# Mutating a minibinder against a molluscan U2A'/phosphoprotein 32 family protein

The target is a U2A'/phosphoprotein 32 family A C-terminal domain-containing protein from Mollusca.

Target sequence: MALTEAKSGARARWSLAYSNLAGPPVELTRKYGNIIEELDMSNNRVSDLRFLADFPKLNTLVVDHNAIHSHVKIPYMPGLHTIWLNHNSVKNLGIFLETLSKNCPNLRYLSLMNNEAAPSYFNGGTLQQYTEFRYLVISSLSKLEYLDFQPVTQQERREAEKAYSIKVKKKTSKGSIKKSSTENLS

Starting binder sequence: SERERNERFDRRFFTARQRAAAERLLREGTGEALESLRAHGFRIRRDAETGEPYAAHVGAAFR

The predicted pose of the binder on its target:
Amino acid sequence: MALTEAKSGARARWSLAYSNLAGPPVELTRKYGNIIEELDMSNNRVSDLRFLADFPKLNTLVVDHNAIHSHVKIPYMPGLHTIWLNHNSVKNLGIFLETLSKNCPNLRYLSLMNNEAAPSYFNGGTLQQYTEFRYLVISSLSKLEYLDFQPVTQQERREAEKAYSIKVKKKTSKGSIKKSSTENLS
Amino acid sequence: SERERNERFDRRFFTARQRAAAERLLREGTGEALESLRAHGFRIRRDAETGEPYAAHVGAAFR
């Protein structure tokens, strides 16, 4: 939710929630696309994110309760730091994370609660499955600071690196393990 | 109240089945049950009026 008391930046923060939209209106995009920094499109019918290319200053996107799928196209958005994607239709985590890491390399805040790709104890998943989900996301997004509103700790990053670096190497080379010193602090 | 704010967050992001599962883990109260709650972002809080424990998701304070 955007701040209601924004000062001179009132036009930089927009909410189009609950508006039955497939994307932002053309008129809004034309008039304000170059200055909008935060866009809330929660509870709409969004399934295509290519419109983000018209928002070069966007740093925060809320698209909770939409129809976003695993194969969503995302333009290159190095300034986008926050994406809320709760209650969407992301099913294949690997495909989605590949797109996100390539196109949103500086992402700091991500939420994916209530997507098929995000198992949890509360929807029939196990604690181990939830932990593996977190580790895969963390290993794919090097600058992530929060996942599902929970901080990404340094310990968690070390465990994620162990879980996915070792697993990948075992699949590609039998009995050979190359140690790599990696630090993804920031 | 703080509990009401947390309940609004929970209804927005969790189904009734999920909320009931969190309540069951809290009532069970074993080390494993509480670890599962914590791992999924819940912390144990006390209702200011009744003193009853409830599971509060850290996201309710997130802006």

All structures and binding outcomes here are computed predictions, and none has been tested by experiment.

1. In the mutant combining p.Arg12Ser, p.Gly41His and p.His57Trp, predicted recognition of the target is poorer than in the starting design, which remains the running best. Before the change, Arg12 in the binder's first helix forms a salt bridge with target Asp64, loop residue Gly41 grazes target Gln150, and His57 in the second strand rests against target Phe149. The mutant cannot be placed reliably on the target. Serine has no charge to sustain the salt bridge, and the other two mutations add bulk, but their effects cannot be separated.

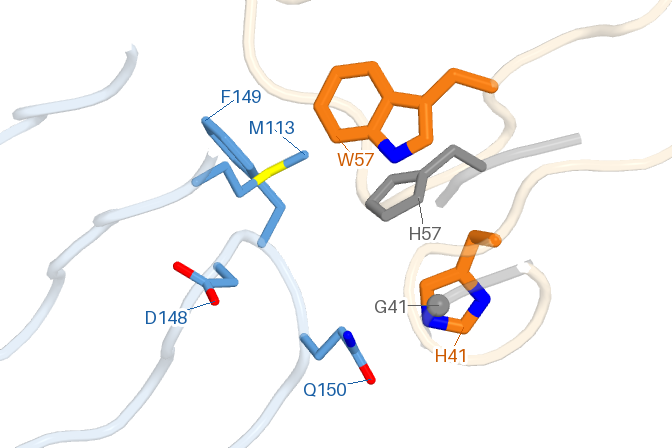
Binder mutations p.His57Trp and p.Gly41His near target Met113, Asp148, Phe149 and Gln150, with old side chains in gray, new ones in orange and target residues in blue. These views use one predicted model apiece and draw its polar contacts as dashes; a bond that most other predictions lack is treated as absent in the text.

2. For p.Asp10Leu, the predicted effect on binding is strongly favorable, and this mutant becomes the running best. Neither aspartate nor leucine at this first-helix position keeps a consistent contact with the target, although elsewhere binder Val58 now leans on target Gln150. The contacts do not explain so large a gain. Leucine suits a helix better than aspartate does, so it may steady the binder's own fold.

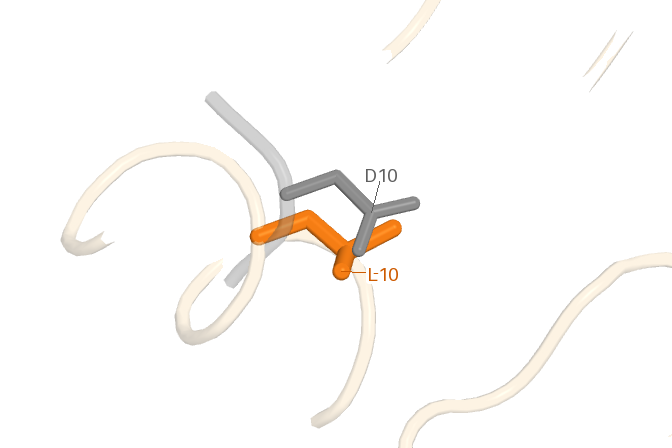
Binder mutation p.Asp10Leu, with no target residue close enough to be drawn.

3. Together, p.Ala39Phe, p.His40Val and p.Phe62Val are predicted to disfavor complex formation, and they are set aside. In the binder's third helix, Phe39 keeps the backbone hydrogen bond to target Gln150 and adds packing against Leu127, Tyr130 and Arg134. Its neighbor His40, however, had nestled among target Ser120, Tyr121, Phe122 and Tyr130 and hydrogen-bonded to the Tyr121 backbone, whereas valine reaches only Tyr130. In the fourth helix, Val62 gives up most of phenylalanine's contact with target Trp84, Tyr109, Tyr146 and Phe149. Binder Ala21 and Ala22 also lose target Phe122, and binder Gly41 loses its backbone bond to target Gln150. These losses plausibly outweigh the added packing.

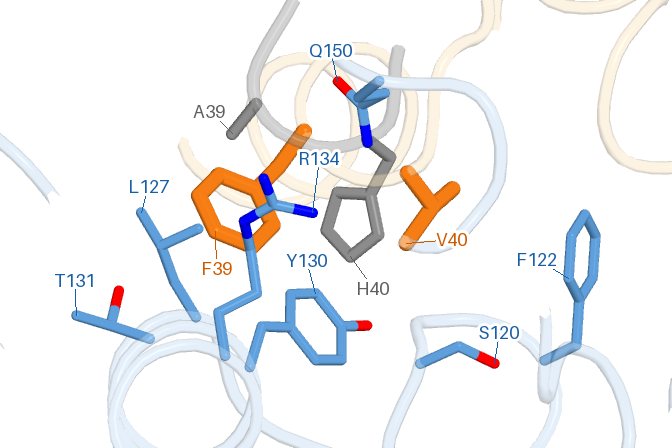
Binder mutations p.His40Val and p.Ala39Phe among target residues including Phe122, Leu127, Tyr130 and Arg134.

4. In the p.Gly59Phe mutant, modelled recognition of the target is far poorer than in the running best. Gly59, in the binder's fourth helix, just brushes target Phe149, and with phenylalanine there the complex has no dependable arrangement. Glycine has only a hydrogen for a side chain, so there may simply be no room for a ring.

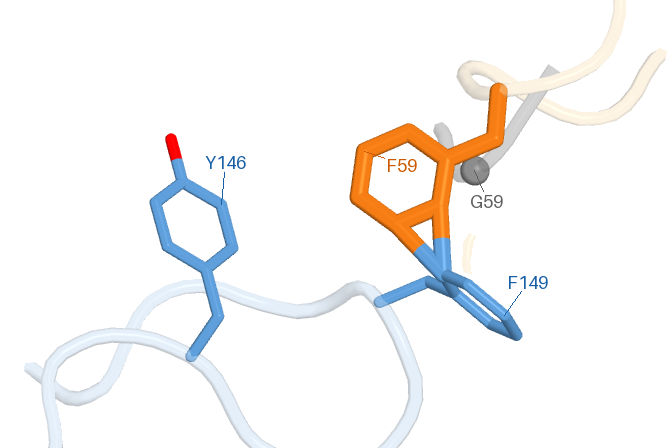
Binder mutation p.Gly59Phe beside target Tyr146 and Phe149.

5. For p.Gln18His, p.Gly41His and p.Gly59Met together, the computed call on binding is strongly unfavorable. In the running best, Gln18 of the second helix hydrogen-bonds to target Asn114 and to the backbone of Phe122, and also lies against Phe122. Binder Gly41 bonds through its backbone to target Gln150, and binder Gly59 sits at the edge of target Phe149. The mutant yields no trustworthy bound structure, and any of the three mutations could be responsible.

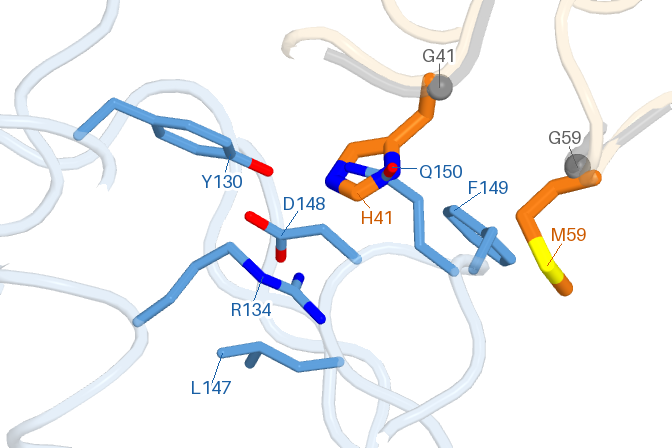
Binder mutations p.Gly59Met and p.Gly41His, laid onto the earlier design's pose, near target Tyr130, Arg134, Phe149 and Gln150.

6. The mutation p.Ala39Val is expected to leave complex formation essentially unaffected, so alanine stays. Valine preserves the backbone hydrogen bond from the third helix to target Gln150 and adds hydrophobic contact with target Leu127 and Tyr130. A somewhat larger side chain appears to fit here, but the extra contact brings no clear benefit.

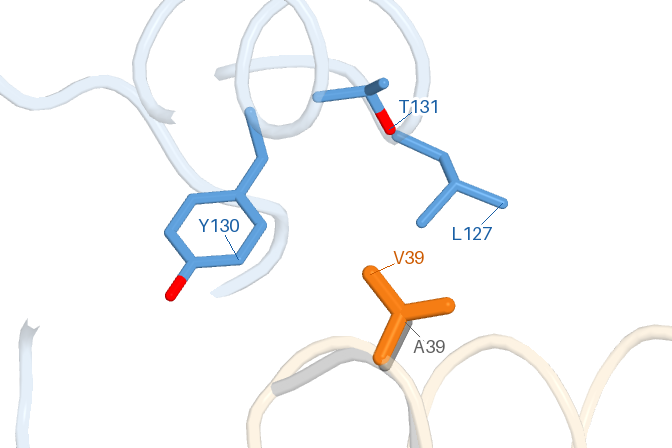
Binder mutation p.Ala39Val with target Leu127, Tyr130 and Thr131.

7. In the p.Ala21Ile mutant, predicted recognition of the target improves over the running best, and Ile21 is carried forward alongside Leu10. Alanine at this second-helix position meets only target Phe122, while isoleucine spans both Tyr121 and Phe122. A branched hydrocarbon is a good partner for aromatic rings, and the wider coverage probably more than repays the loss of contact between binder Phe62 and target Trp84.

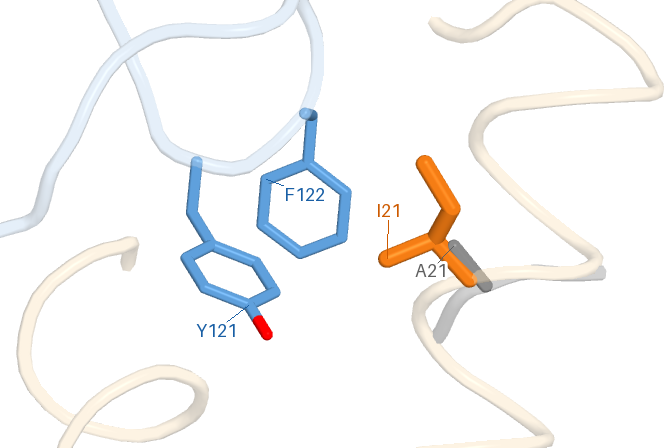
Binder mutation p.Ala21Ile next to target Tyr121 and Phe122.

8. For p.Gln18Glu, the predicted effect on binding is unfavorable. Glutamate keeps the hydrogen bond to target Asn114 and still lies against Phe122, but the bond to the Phe122 backbone disappears. Binder Phe13 also loses a backbone bond to target His87, while binder Ser36 gains contact with target Tyr121. Glutamine's amide can both donate and accept hydrogen bonds, whereas the similarly shaped carboxylate only accepts, so the missing donor is a likely cause.

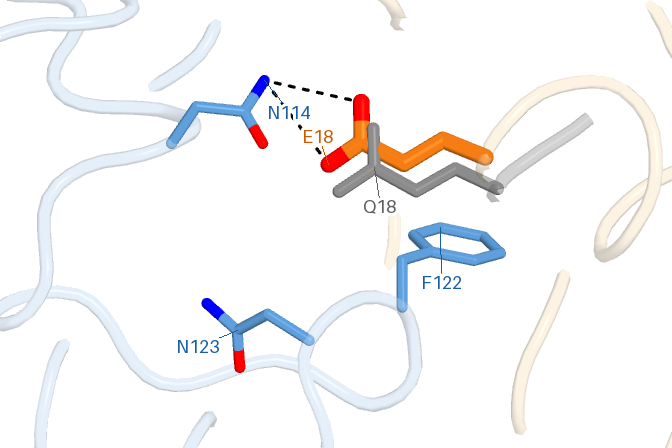
Binder mutation p.Gln18Glu with target Asn114, Phe122 and Asn123.

9. The mutation p.Phe62Trp is predicted to make little difference to complex formation and is not kept. In the running best, this fourth-helix residue rests on target Tyr109 and Tyr146. Tryptophan holds both and extends to target Phe149, while binder Phe14 picks up target Phe122. This aromatic patch seems to accept either ring about equally well.

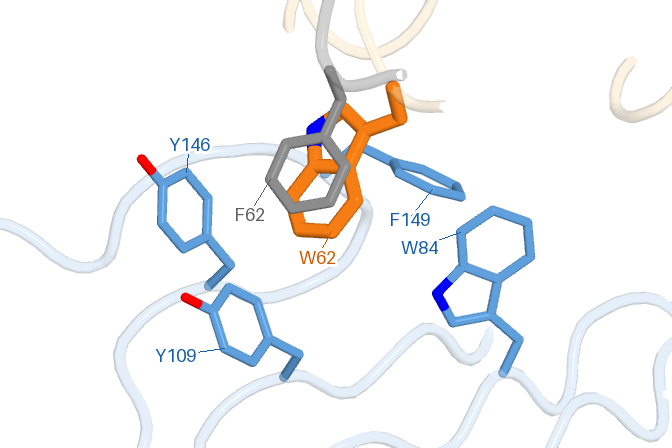
Binder mutation p.Phe62Trp among target Trp84, Tyr109, Tyr146 and Phe149.

10. In the p.Gln18Ser mutant, computed recognition of the target falls far below that of the running best. No convincing binding geometry emerges, so the new contacts are unknown. Serine can donate and accept hydrogen bonds, but it is probably too short to reach from the second helix to target Asn114 and the Phe122 backbone as glutamine does.

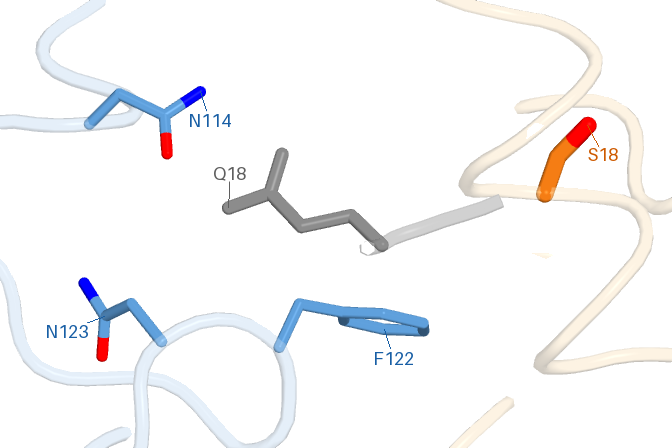
Binder mutation p.Gln18Ser, laid onto the earlier design's pose, with target Asn114, Phe122 and Asn123.

11. For p.Gln18Leu, the modelled call on binding is strongly unfavorable. Leucine still lies against target Phe122, but its nonpolar side chain makes neither of glutamine's hydrogen bonds. Hydrophobic contact alone appears insufficient here, perhaps because it leaves the target's polar groups covered and without partners.

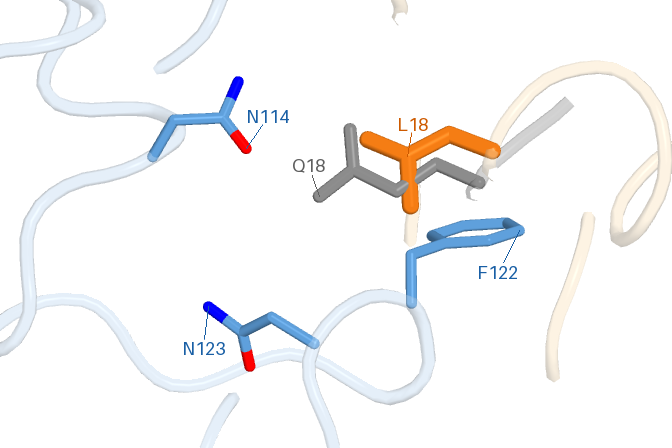
Binder mutation p.Gln18Leu beside target Asn114, Phe122 and Asn123.

12. The combination of p.Arg24Asn, p.Leu25Gly and p.Ala39Lys is expected to strongly disfavor complex formation. In the running best's second helix, Arg24 skims target Tyr121 and Leu25 sits against it, while Ala39 in the third helix makes its backbone bond to target Gln150. The mutant's position on the target is uncertain. Glycine removes a hydrophobic side chain and tends to loosen helices, and lysine brings a charge near target Leu127 and Tyr130, but no single mutation can be blamed.

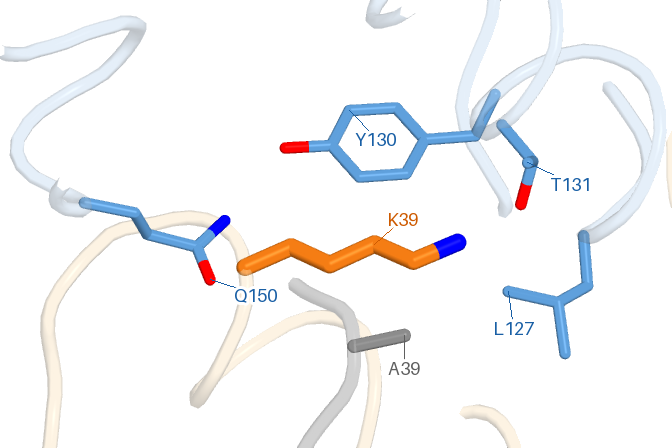
Binder mutation p.Ala39Lys, laid onto the earlier design's pose, near target Leu127, Tyr130, Thr131 and Gln150.

13. In the p.Arg63Glu mutant, predicted recognition of the target is about equal to that of the running best, and arginine is retained. This is the binder's C-terminal residue, and neither side chain holds a lasting target contact in this comparison, which fits the indifference to a reversed charge.

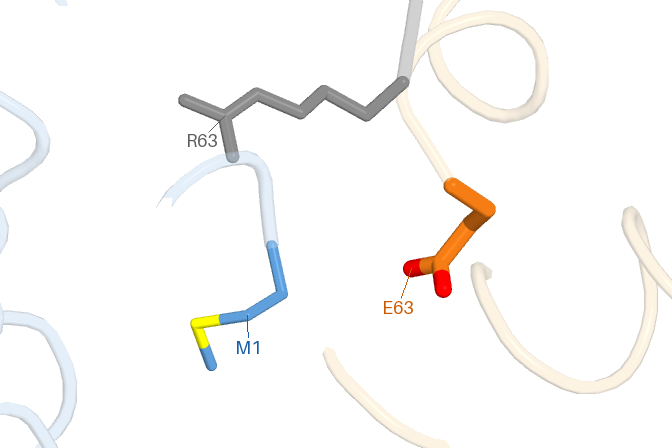
Binder mutation p.Arg63Glu near target Met1, with the old binder laid onto the new pose.

14. For p.Gln18Trp, the computed effect on binding is strongly unfavorable. Tryptophan spreads over target Met113, Asn114 and Phe122 and keeps a hydrogen bond to the Phe122 backbone, but loses the one to Asn114. Elsewhere, binder Phe14 gains contact with target Phe122, and binder Phe13 parts from target Asn86. The indole offers a donor but lacks glutamine's accepting oxygen, and its bulk may also disturb nearby packing.

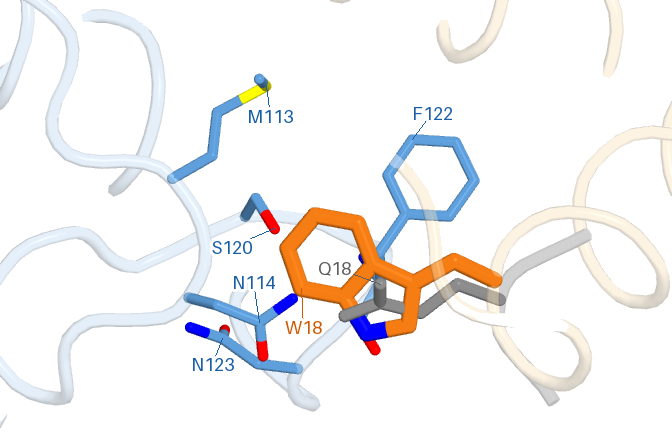
Binder mutation p.Gln18Trp with target Met113, Asn114, Ser120, Phe122 and Asn123.

15. The mutation p.Gly59Trp is predicted to weigh heavily against complex formation, so glycine stays. Where glycine lightly met target Phe149, tryptophan leaves the binder without a reliable docked position. This echoes the phenylalanine mutant and supports the idea that the fourth helix passes too close to the target to carry a large side chain here.

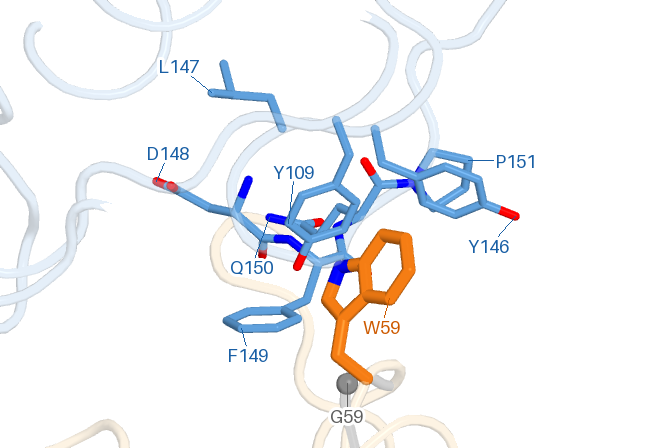
Binder mutation p.Gly59Trp, laid onto the earlier design's pose, among target residues including Tyr109, Tyr146 and Phe149.

16. In the mutant carrying p.Phe13Ile, p.Ser36Ile and p.Phe42Met, predicted recognition of the target improves over the running best, and all three are kept. In the first helix, Ile13 gives up target Trp84 and Phe149 but retains packing with Asn86 and Met113 and backbone bonds to His87 and Asn114. In the third helix, Ile36 settles against target Tyr121, which serine only grazed. In the first strand, Met42 makes lighter contact with target Phe122 than phenylalanine did. Binder Phe14 trades target Met113 for Phe122, and binder His57 and Val58 gain target Phe149. The redistributed hydrophobic bulk may fit better, though the credit cannot be divided among the mutations.

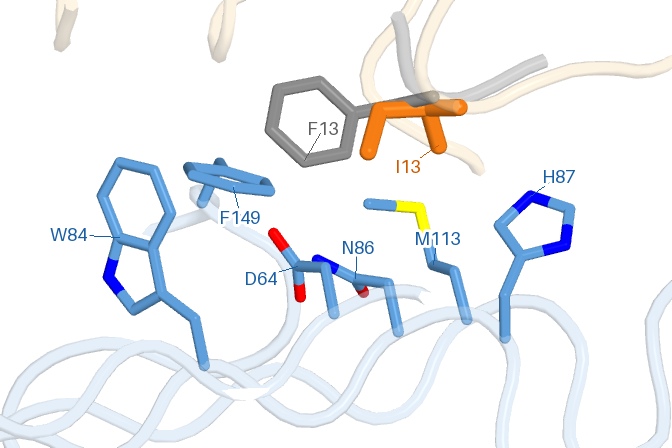
Binder mutation p.Phe13Ile with target Asp64, Trp84, Asn86, His87, Met113 and Phe149.

This last mutant ranks best overall, with predicted binding far better than that of the starting design. It carries p.Asp10Leu, p.Phe13Ile, p.Ala21Ile, p.Ser36Ile and p.Phe42Met, and its interface is modelled with confidence.

Final binder sequence: SERERNERFLRRIFTARQRAIAERLLREGTGEALEILRAHGMRIRRDAETGEPYAAHVGAAFR

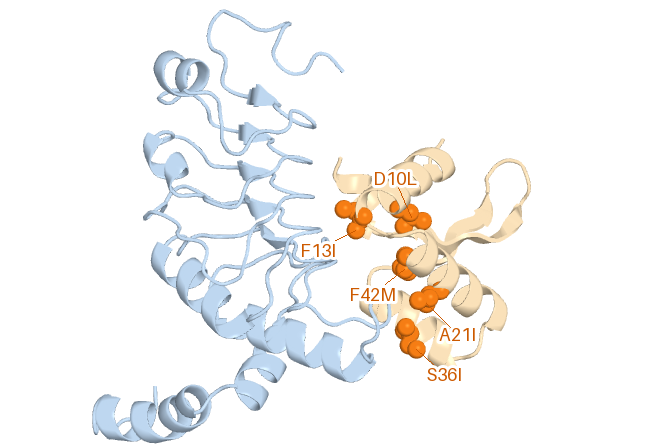
The whole final complex, with the target in pale blue, the binder in pale orange and side chains that differ from the start as orange spheres.

The predictions favor a binder that surrounds target Tyr121 and Phe122 with hydrophobic side chains, here Phe14, Ile21, Ala22, Leu25 and Ile36, and secures that loop with hydrogen bonds. Binder position 18 calls for glutamine, which bridges target Asn114 and the Phe122 backbone and outranks every replacement tried. Binder His40 bonds to the target's Tyr121 backbone, though its contribution is never isolated.

A second patch, target Trp84, Tyr109, Tyr146 and Phe149, is covered by binder Phe9, His57, Val58 and Phe62, with tryptophan serving about as well at position 62. Polar links complete the interface: binder Arg12 pairs with target Asp64, the backbone of binder Ile13 with target His87 and Asn114, and the backbones of binder Ala39 and Gly41 with target Gln150. Binder Arg63 forms a salt bridge with target Glu38 in the final model, although reversing its charge earlier makes little difference. Away from direct contact, leucine is strongly preferred to aspartate at binder position 10.

The predictions argue against replacing binder Gln18 or putting a bulky residue in place of Gly59. More tentatively, since the evidence comes from combined mutations, they favor leaving binder Arg12, Leu25, His40 and Gly41 alone and keeping an aromatic ring at position 62.